The target was a DUF1572 domain-containing protein from Nonlabens dokdonensis.

Target sequence: MKSQILAQRYDDVIFNGKHIANTNYHAFLQEIDYETAISRDLHVNSIAQLTRHVHYYINGVAQALQTGHLKIKDAHSFDFEPIQNETEWNYIKKIFFKDASTLSKLIKETPEFKLALPFIDEKYGSLERNINMMVEHCYYHLGQMVLLSKIIN

Starting minibinder: SKEEVLRAAQNLVYFMKRMQEYADEGFFDSFFGETLEEAKSTIKLALKYLGIEDYDFSDDDLVFDLEE

Predicted starting complex, target first:
Amino acid sequence: MKSQILAQRYDDVIFNGKHIANTNYHAFLQEIDYETAISRDLHVNSIAQLTRHVHYYINGVAQALQTGHLKIKDAHSFDFEPIQNETEWNYIKKIFFKDASTLSKLIKETPEFKLALPFIDEKYGSLERNINMMVEHCYYHLGQMVLLSKIIN
Amino acid sequence: SKEEVLRAAQNLVYFMKRMQEYADEGFFDSFFGETLEEAKSTIKLALKYLGIEDYDFSDDDLVFDLEE
């Protein structure tokens, strides 16, 4: 039951919820075109860069749940070639939600006893803690993206 | 609108505080610090947009100094 509660918290930020952030990734990114997504100030990443950054961690956690190995590195979390057109932006959004759906299923399917076990290494804490951190990381960057979308114009 | 920008900035500060509560350990800790400085920069841009120099997000709600 805890795994289903965690998956619901995750689904709320990505797909369905509005109470905490007044939006979610699905509703928000549908409204963001290529030009808005690549717009940036020198001091901050663009919405596109942040989307790929969040996707990097979603995919990394999904792979860790599937394989038992965490292959992502923080130093590489923004190592992406610039996107050049609307088609590439739409593809990034498509893979974001495909991989986000995969992680939702993996969280839902996680046996209750595994939630208390270490995520990869004891220094990272429990799996439950890291799923909650993933959800908070998603909210944090959604808040950043929403703010950027309102000041870029 | 300015009201929408202020609300979005308040939400970001709230999410930054939540991330800080989780940032003691775990694989997110090292990159959270880097993105935190960027989020502070984003908030500073919003305050500049609003024409606000001294908006108080409450000292109890914010664990980092926006003026650094």
């Amino acid at each position: 039951m805890k795994s289903q509660i965690l998956a619901q918290r995750y689904d709320d930020v990505i797909f369905n919820g509005k109470h905490i952030a007044n939006t979610n990734y699905h509703a928000f990114l549908q409204e963001i075109d290529y030009e808005t997504a690549i717009s940036r100030d020198l001091h901050v990443n663009s919405i596109a860069q942040l989307t790929r950054h969040v996707h990097y961690y979603i995919n990394g956690v999904a792979q860790a749940l599937q394989t038992g190995h965490l292959k992502i590195k923080d130093a590489h979390s923004f190592d992406f070639e610039p996107i050049q057109n609307e088609t590439e932006w739409n593809y990034i959004k498509k893979i974001f939600f495909k991989d986000a759906s995969t992680l939702s299923k993996l969280i839902k399917e996680t046996p209750e006893f595994k939630l208390a076990l270490p995520f990869i290494d004891e220094k990272y804490g429990s799996l439950e803690r890291n799923i909650n951190m993933m959800v908070e990381h998603c909210y944090y960057h959604l808040g950043q993206m929403v703010l950027l979308s309102k000041i870029i114009n | 609108s300015k009201e929408e920008v202020l609300r979005a900035a308040q939400n970001l500060v709230y999410f930054m505080k939540r991330m800080q509560e989780y940032a003691d350990e775990g694989f997110f800790d090292s990159f959270f610090g880097e993105t935190l400085e960027e989020a502070k920069s984003t908030i500073k841009l919003a305050l500049k947009y609003l024409g606000i120099e001294d908006y108080d997000f409450s000292d109890d709600d914010l664990v980092f100094d926006l003026e650094e």

All structures and binding outcomes here were computed, and none was measured experimentally.

The first step made the binder substitutions N11L and E38V, and predicted binding was weaker. In the first helix, L11 gained contact with target A21 and G143. In the second, E38 had hydrogen-bonded to target N45, including its backbone, whereas valine only rested against target V44. Those lost bonds were the likelier cost, and the starting design remained the running best.

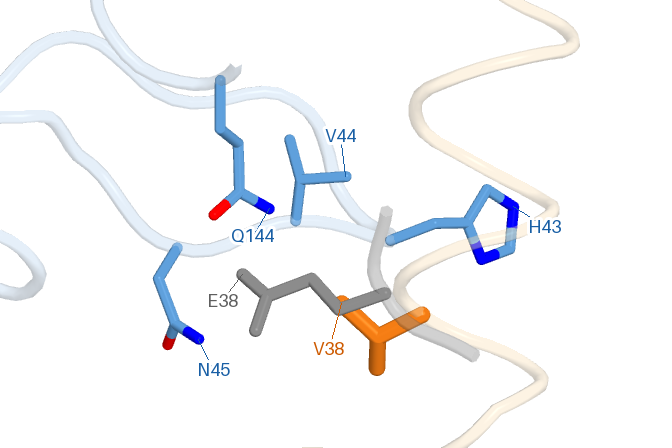
E38V near target V44 and N45, with the old side chain gray, the new one orange and target residues blue. Dashes in these pictures mark polar contacts in a single prediction; the text counts only contacts that most of the models share.

With F15W, A39S and S41K, predicted affinity increased, making this the running best. The larger ring at first-helix position 15 left target I20, A21 and G143, kept Y139 and Y140, and reached E136. In the second helix, serine added a hydroxyl and hydrogen-bonded to target Y140 and Q144, while position 41 stayed peripheral. Either the ring or the new bonds could have explained the gain.

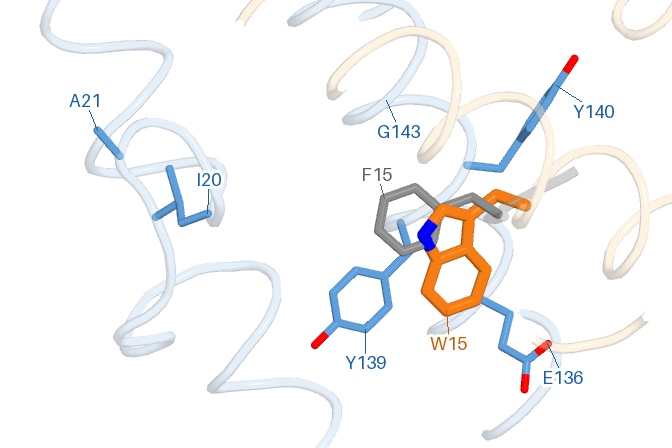
F15W with target I20, A21, E136, Y139, Y140 and G143.

E25P and Y49H left predicted binding about the same and were not kept. Proline gave up E25's salt bridge to target R129, though binder D24 gained a backbone hydrogen bond there, perhaps compensating. H49 lay against target I151 as the tyrosine had.

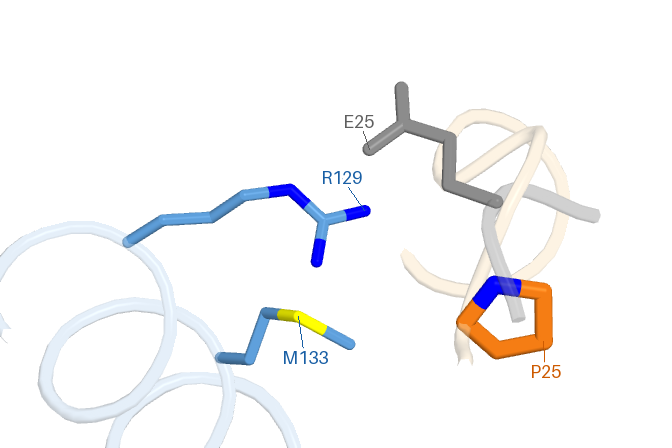
E25P near target R129 and M133, with the old binder laid onto the new pose.

After R7E and F31E, the modelled interaction got stronger, and both joined the running best. Position 7 hardly met the target either way. At the start of the second helix, F31 had leaned on target D74, whereas E31 lay against target F78. Nearby, binder D29 gained contact with target H137, and binder F32 and T35 made new contacts with target Y140. This region may have settled better without the bulky ring.

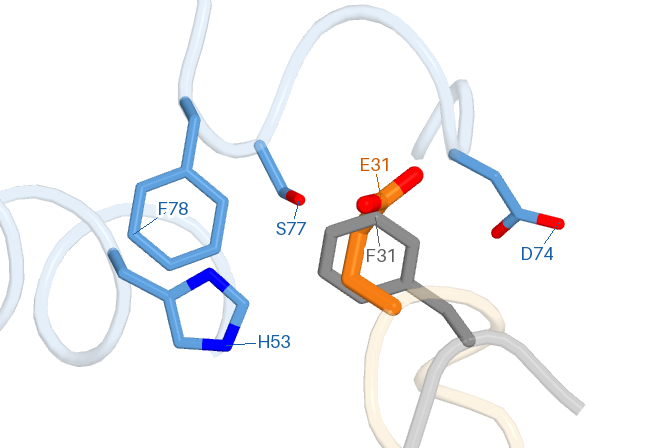
F31E with target H53, D74, S77 and F78.

The design carrying R18K and F27L was predicted to bind worse and was set aside. Lysine preserved the salt bridge to target E136. In the loop, leucine kept target M133 but traded H137 for Y124, while binder G26 lost its backbone hydrogen bond to target R129. That suggested the aromatic ring helped seat the loop, although neither substitution was tested alone.

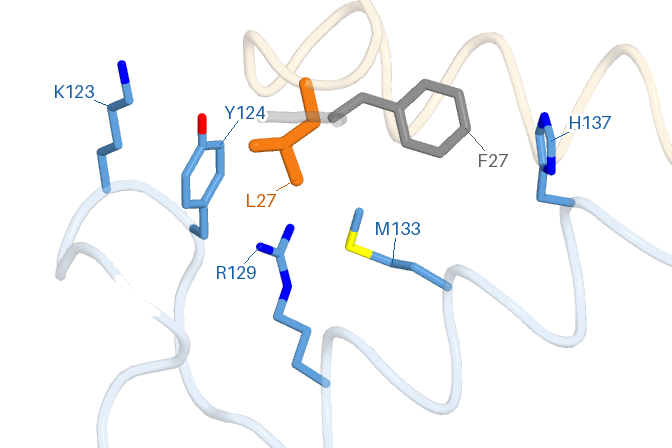
F27L with target Y124, R129, M133 and H137.

Predicted affinity held roughly steady with E38D and I43V, so the running best stood. The shorter aspartate still touched target V44 and hydrogen-bonded to target N45, suggesting that the carboxylate mattered more than its reach. Binder position 43 only grazed target L147 with either side chain.

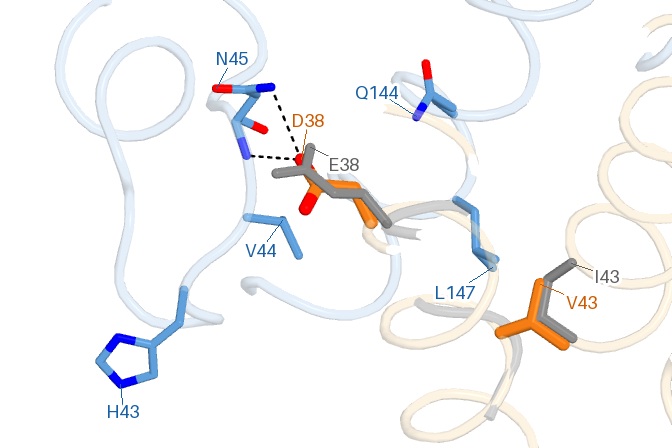
E38D and I43V near target V44, N45 and L147.

Next came N11D, T35S and T42V, which weakened predicted binding and were dropped. Position 11 remained marginal. In the second helix, S35 kept threonine's hydrogen bonds to target Y140 but lost target F78, H141 and Q144. V42 retained target L147 and L148 and added V44. Farther off, binder D29 lost its hydrogen bonds to target H53 and H137, another possible cost.

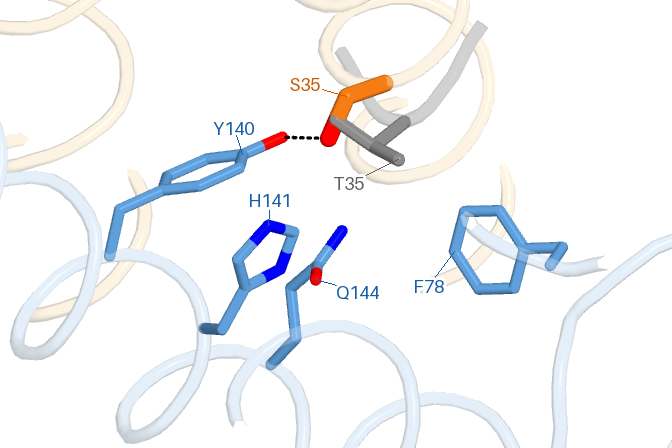
T35S with target F78, Y140, H141 and Q144.

Combining T35S with V5I and Y49K made little difference to the modelled interaction, and the running best stayed. S35 shed the same contacts, but I5 rested against target K150, and K49 hydrogen-bonded to the backbone of target I151 and N153. Either serine was tolerable or these gains offset it.

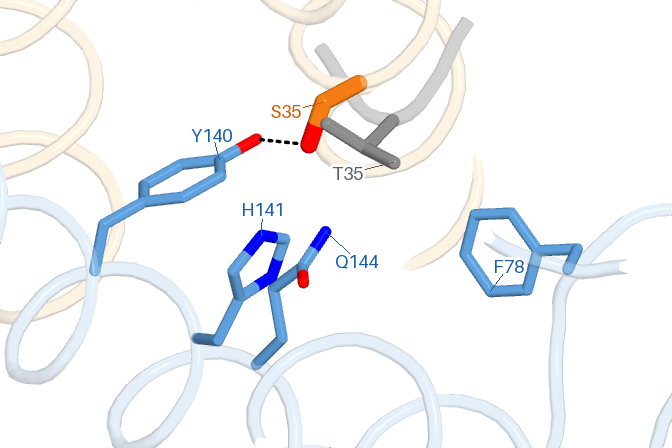
T35S beside target F78, Y140, H141 and Q144.

Predicted affinity decreased with D29S, L36D and S39Y, and none was kept. The loop's D29 had hydrogen-bonded to target H53, Y57 and H137, all of which the shorter, neutral serine lost. D36 lacked L36's backbone bond to target Y140. Y39 still touched that tyrosine but lost the hydrogen bonds to it and to target Q144. Any of these polar losses could have contributed.

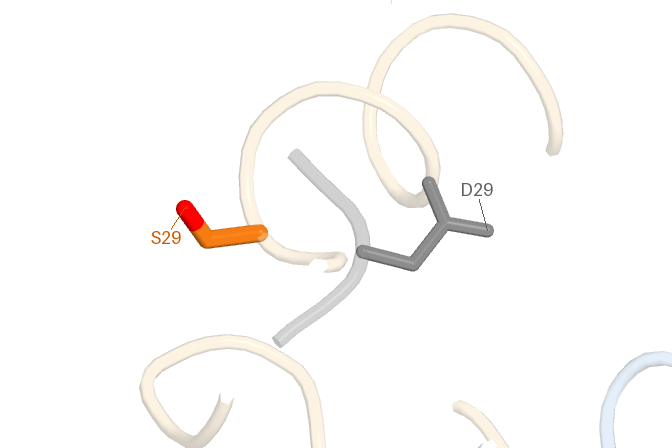
D29S, with the old binder laid onto the new pose and no target residue close enough to draw.

F32H, E38G and L45M, all in the second helix, gave weaker predicted binding and were discarded. The more polar H32 no longer rested on target Y140. Glycine removed the bonds to target N45 and may also have loosened the helix. M45 moved from target L42 to target D41 and I151, apparently without making up the difference.

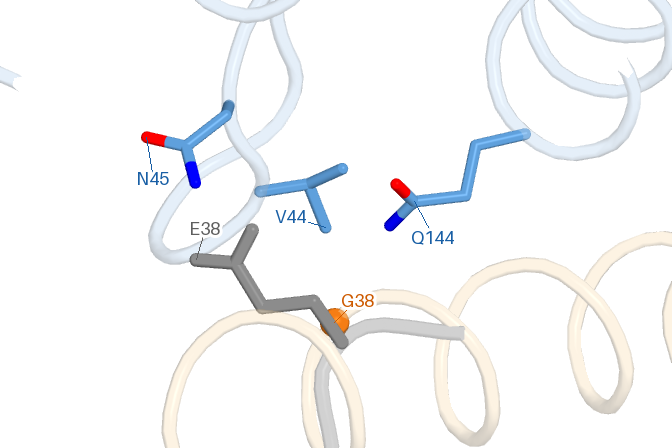
E38G near target V44, N45 and Q144.

With A8L, N11D and I43E, the binder was predicted to bind far worse, leaving the running best unchanged. In the first helix, L8 added target A21 and V146 to alanine's contacts with L147 and K150, and D11 met target I20. However, binder A9 lost target L147, and binder F28 lost target M133 and M134. The bulkier leucine may have wedged the helix away, or E43, which made no lasting contact, may have suited its position poorly.

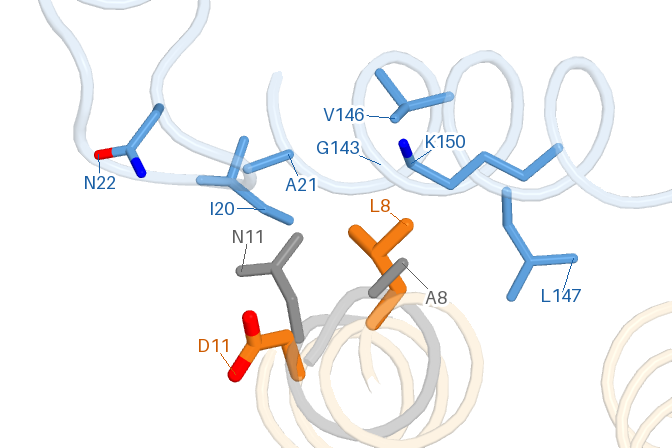
A8L and N11D with target I20, A21, V146, L147 and K150.

The modelled interaction also got weaker with just N11D and T42V, which were not kept. The seventh step's decline had therefore not required T35S. Again D11 only brushed target N22, V42 added target V44, and binder D29 lost its bonds to target H53 and H137. The local contacts did not explain that distant loss.

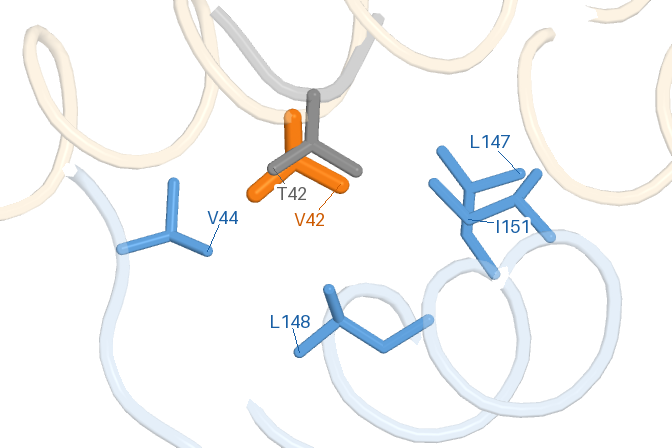
T42V with target V44, L147, L148 and I151.

R18E, D29P and S30V lowered predicted affinity and were set aside. E18 replaced the salt bridge to target E136 with a close pairing of negative charges. P29 made a backbone bond to target Y57 and touched L70 and I72, but lost both target histidines. V30 exchanged a hydrogen bond to target D74 for contact with Y57 and H137. Charge repulsion and the rearranged loop were both plausible causes.

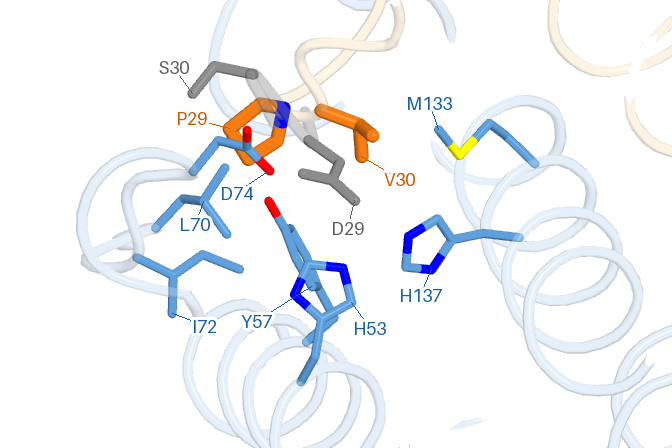
D29P and S30V with target H53, Y57, L70, I72, D74 and H137.

Predicted binding was weaker for A9F, F28M and D29W, so the running best stood. F9 had less contact with target L147 than alanine had. M28 kept target M133 but lost Y57 and M134. W29 spread over target Y57, V61, I72 and M133, yet this nonpolar contact seemed not to replace the aspartate's hydrogen bonds.

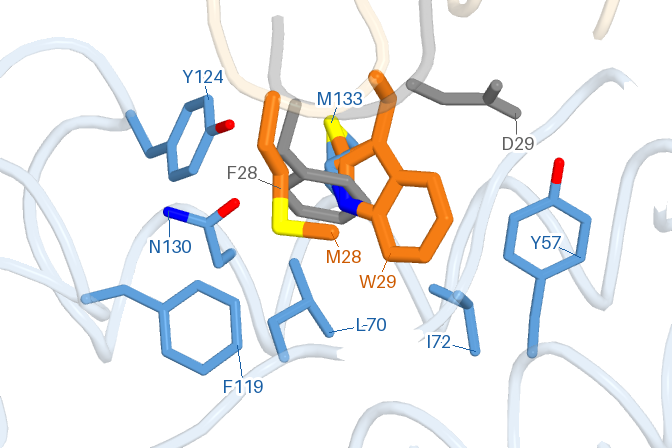
D29W and F28M near target Y57, I72 and M133, with the old binder laid onto the new pose.

The pair E4F and G26A was predicted to bind worse and was dropped. F4 lay against target K150 as glutamate had, but without the complementary charge. A26 lost the backbone hydrogen bond to target R129, while binder F27 left target M133 and binder D29 lost its bond to target H53. The turn may have needed a backbone shape that glycine adopts more easily.

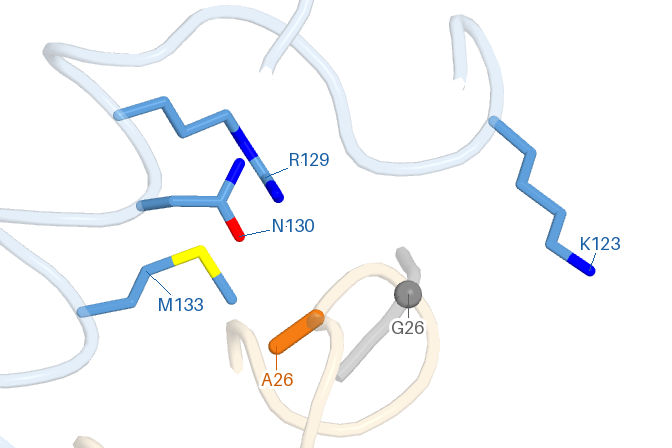
G26A with target K123, R129, N130 and M133.

With E7Y, T35L and S39R, predicted affinity decreased sharply, and none was carried forward. Y7 stayed at the margin. L35 lost all of threonine's steady contacts, and R39 touched target Y140 without hydrogen-bonding to it or to target Q144. The binder shifted position, suggesting that this face of the second helix had little room for large side chains.

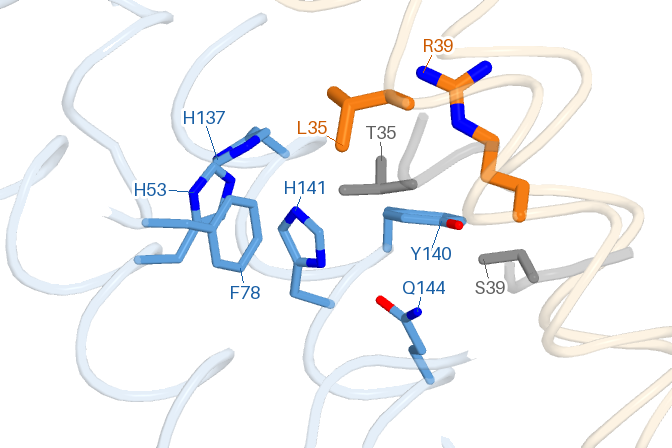
T35L and S39R with target F78, Y140, H141 and Q144.

A8I, M19R and E38Q made the modelled interaction much weaker and were discarded. I8 touched more of the target than alanine had, but binder A9 again lost target L147. In the first helix, M19 had nestled against target E136, H137 and Y140, whereas the charged arginine found no stable partner. Neutral Q38 lost the bonds to target N45. The binder moved, and the cost could not be assigned to one substitution.

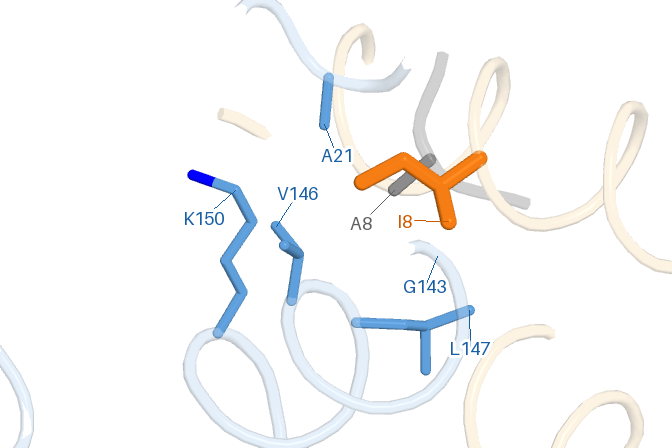
A8I with target A21, G143, V146, L147 and K150.

The best design overall came from the fourth step and carried R7E, F15W, F31E, A39S and S41K. It had a confidently modelled interface and was predicted to bind far better than the starting design.

Final minibinder: SKEEVLEAAQNLVYWMKRMQEYADEGFFDSEFGETLEESKKTIKLALKYLGIEDYDFSDDDLVFDLEE

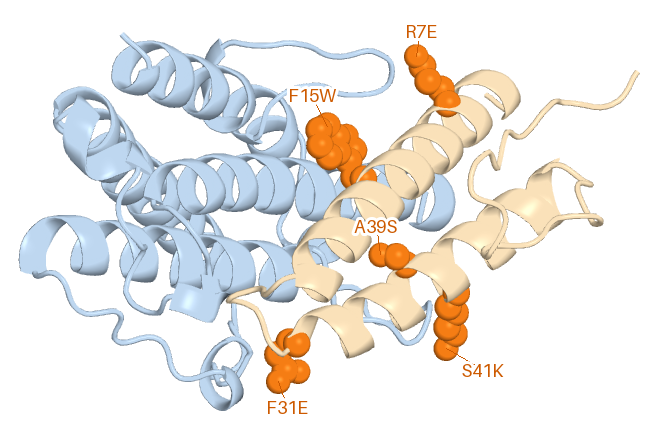
The final complex, with the target pale blue, the binder pale orange and side chains that differ from the start as orange spheres.

Every step combined substitutions, so individual preferences remained inferences. The predictions favored surrounding target Y140 with nonpolar binder residues, L12, W15, M16, M19 and F32, together with small hydroxyl side chains at 35 and 39 that hydrogen-bonded to it. They favored a positive charge at binder 18 facing target E136, and glutamate or aspartate at binder 38 facing target N45. In and beside the binder's loop, they favored glycine at 26, aromatic rings at 27 and 28 against target M133, serine at 30 and glutamate at 31, with aspartate at 29 bonding to target H53, Y57 and H137.

The predictions disfavored designs with bulk at binder 8, 9, 35 or 39, arginine at 19, a negative charge at 18, or no carboxylate at 29 or 38. Extra nonpolar contact repeatedly failed to improve predicted binding when those hydrogen bonds were lost.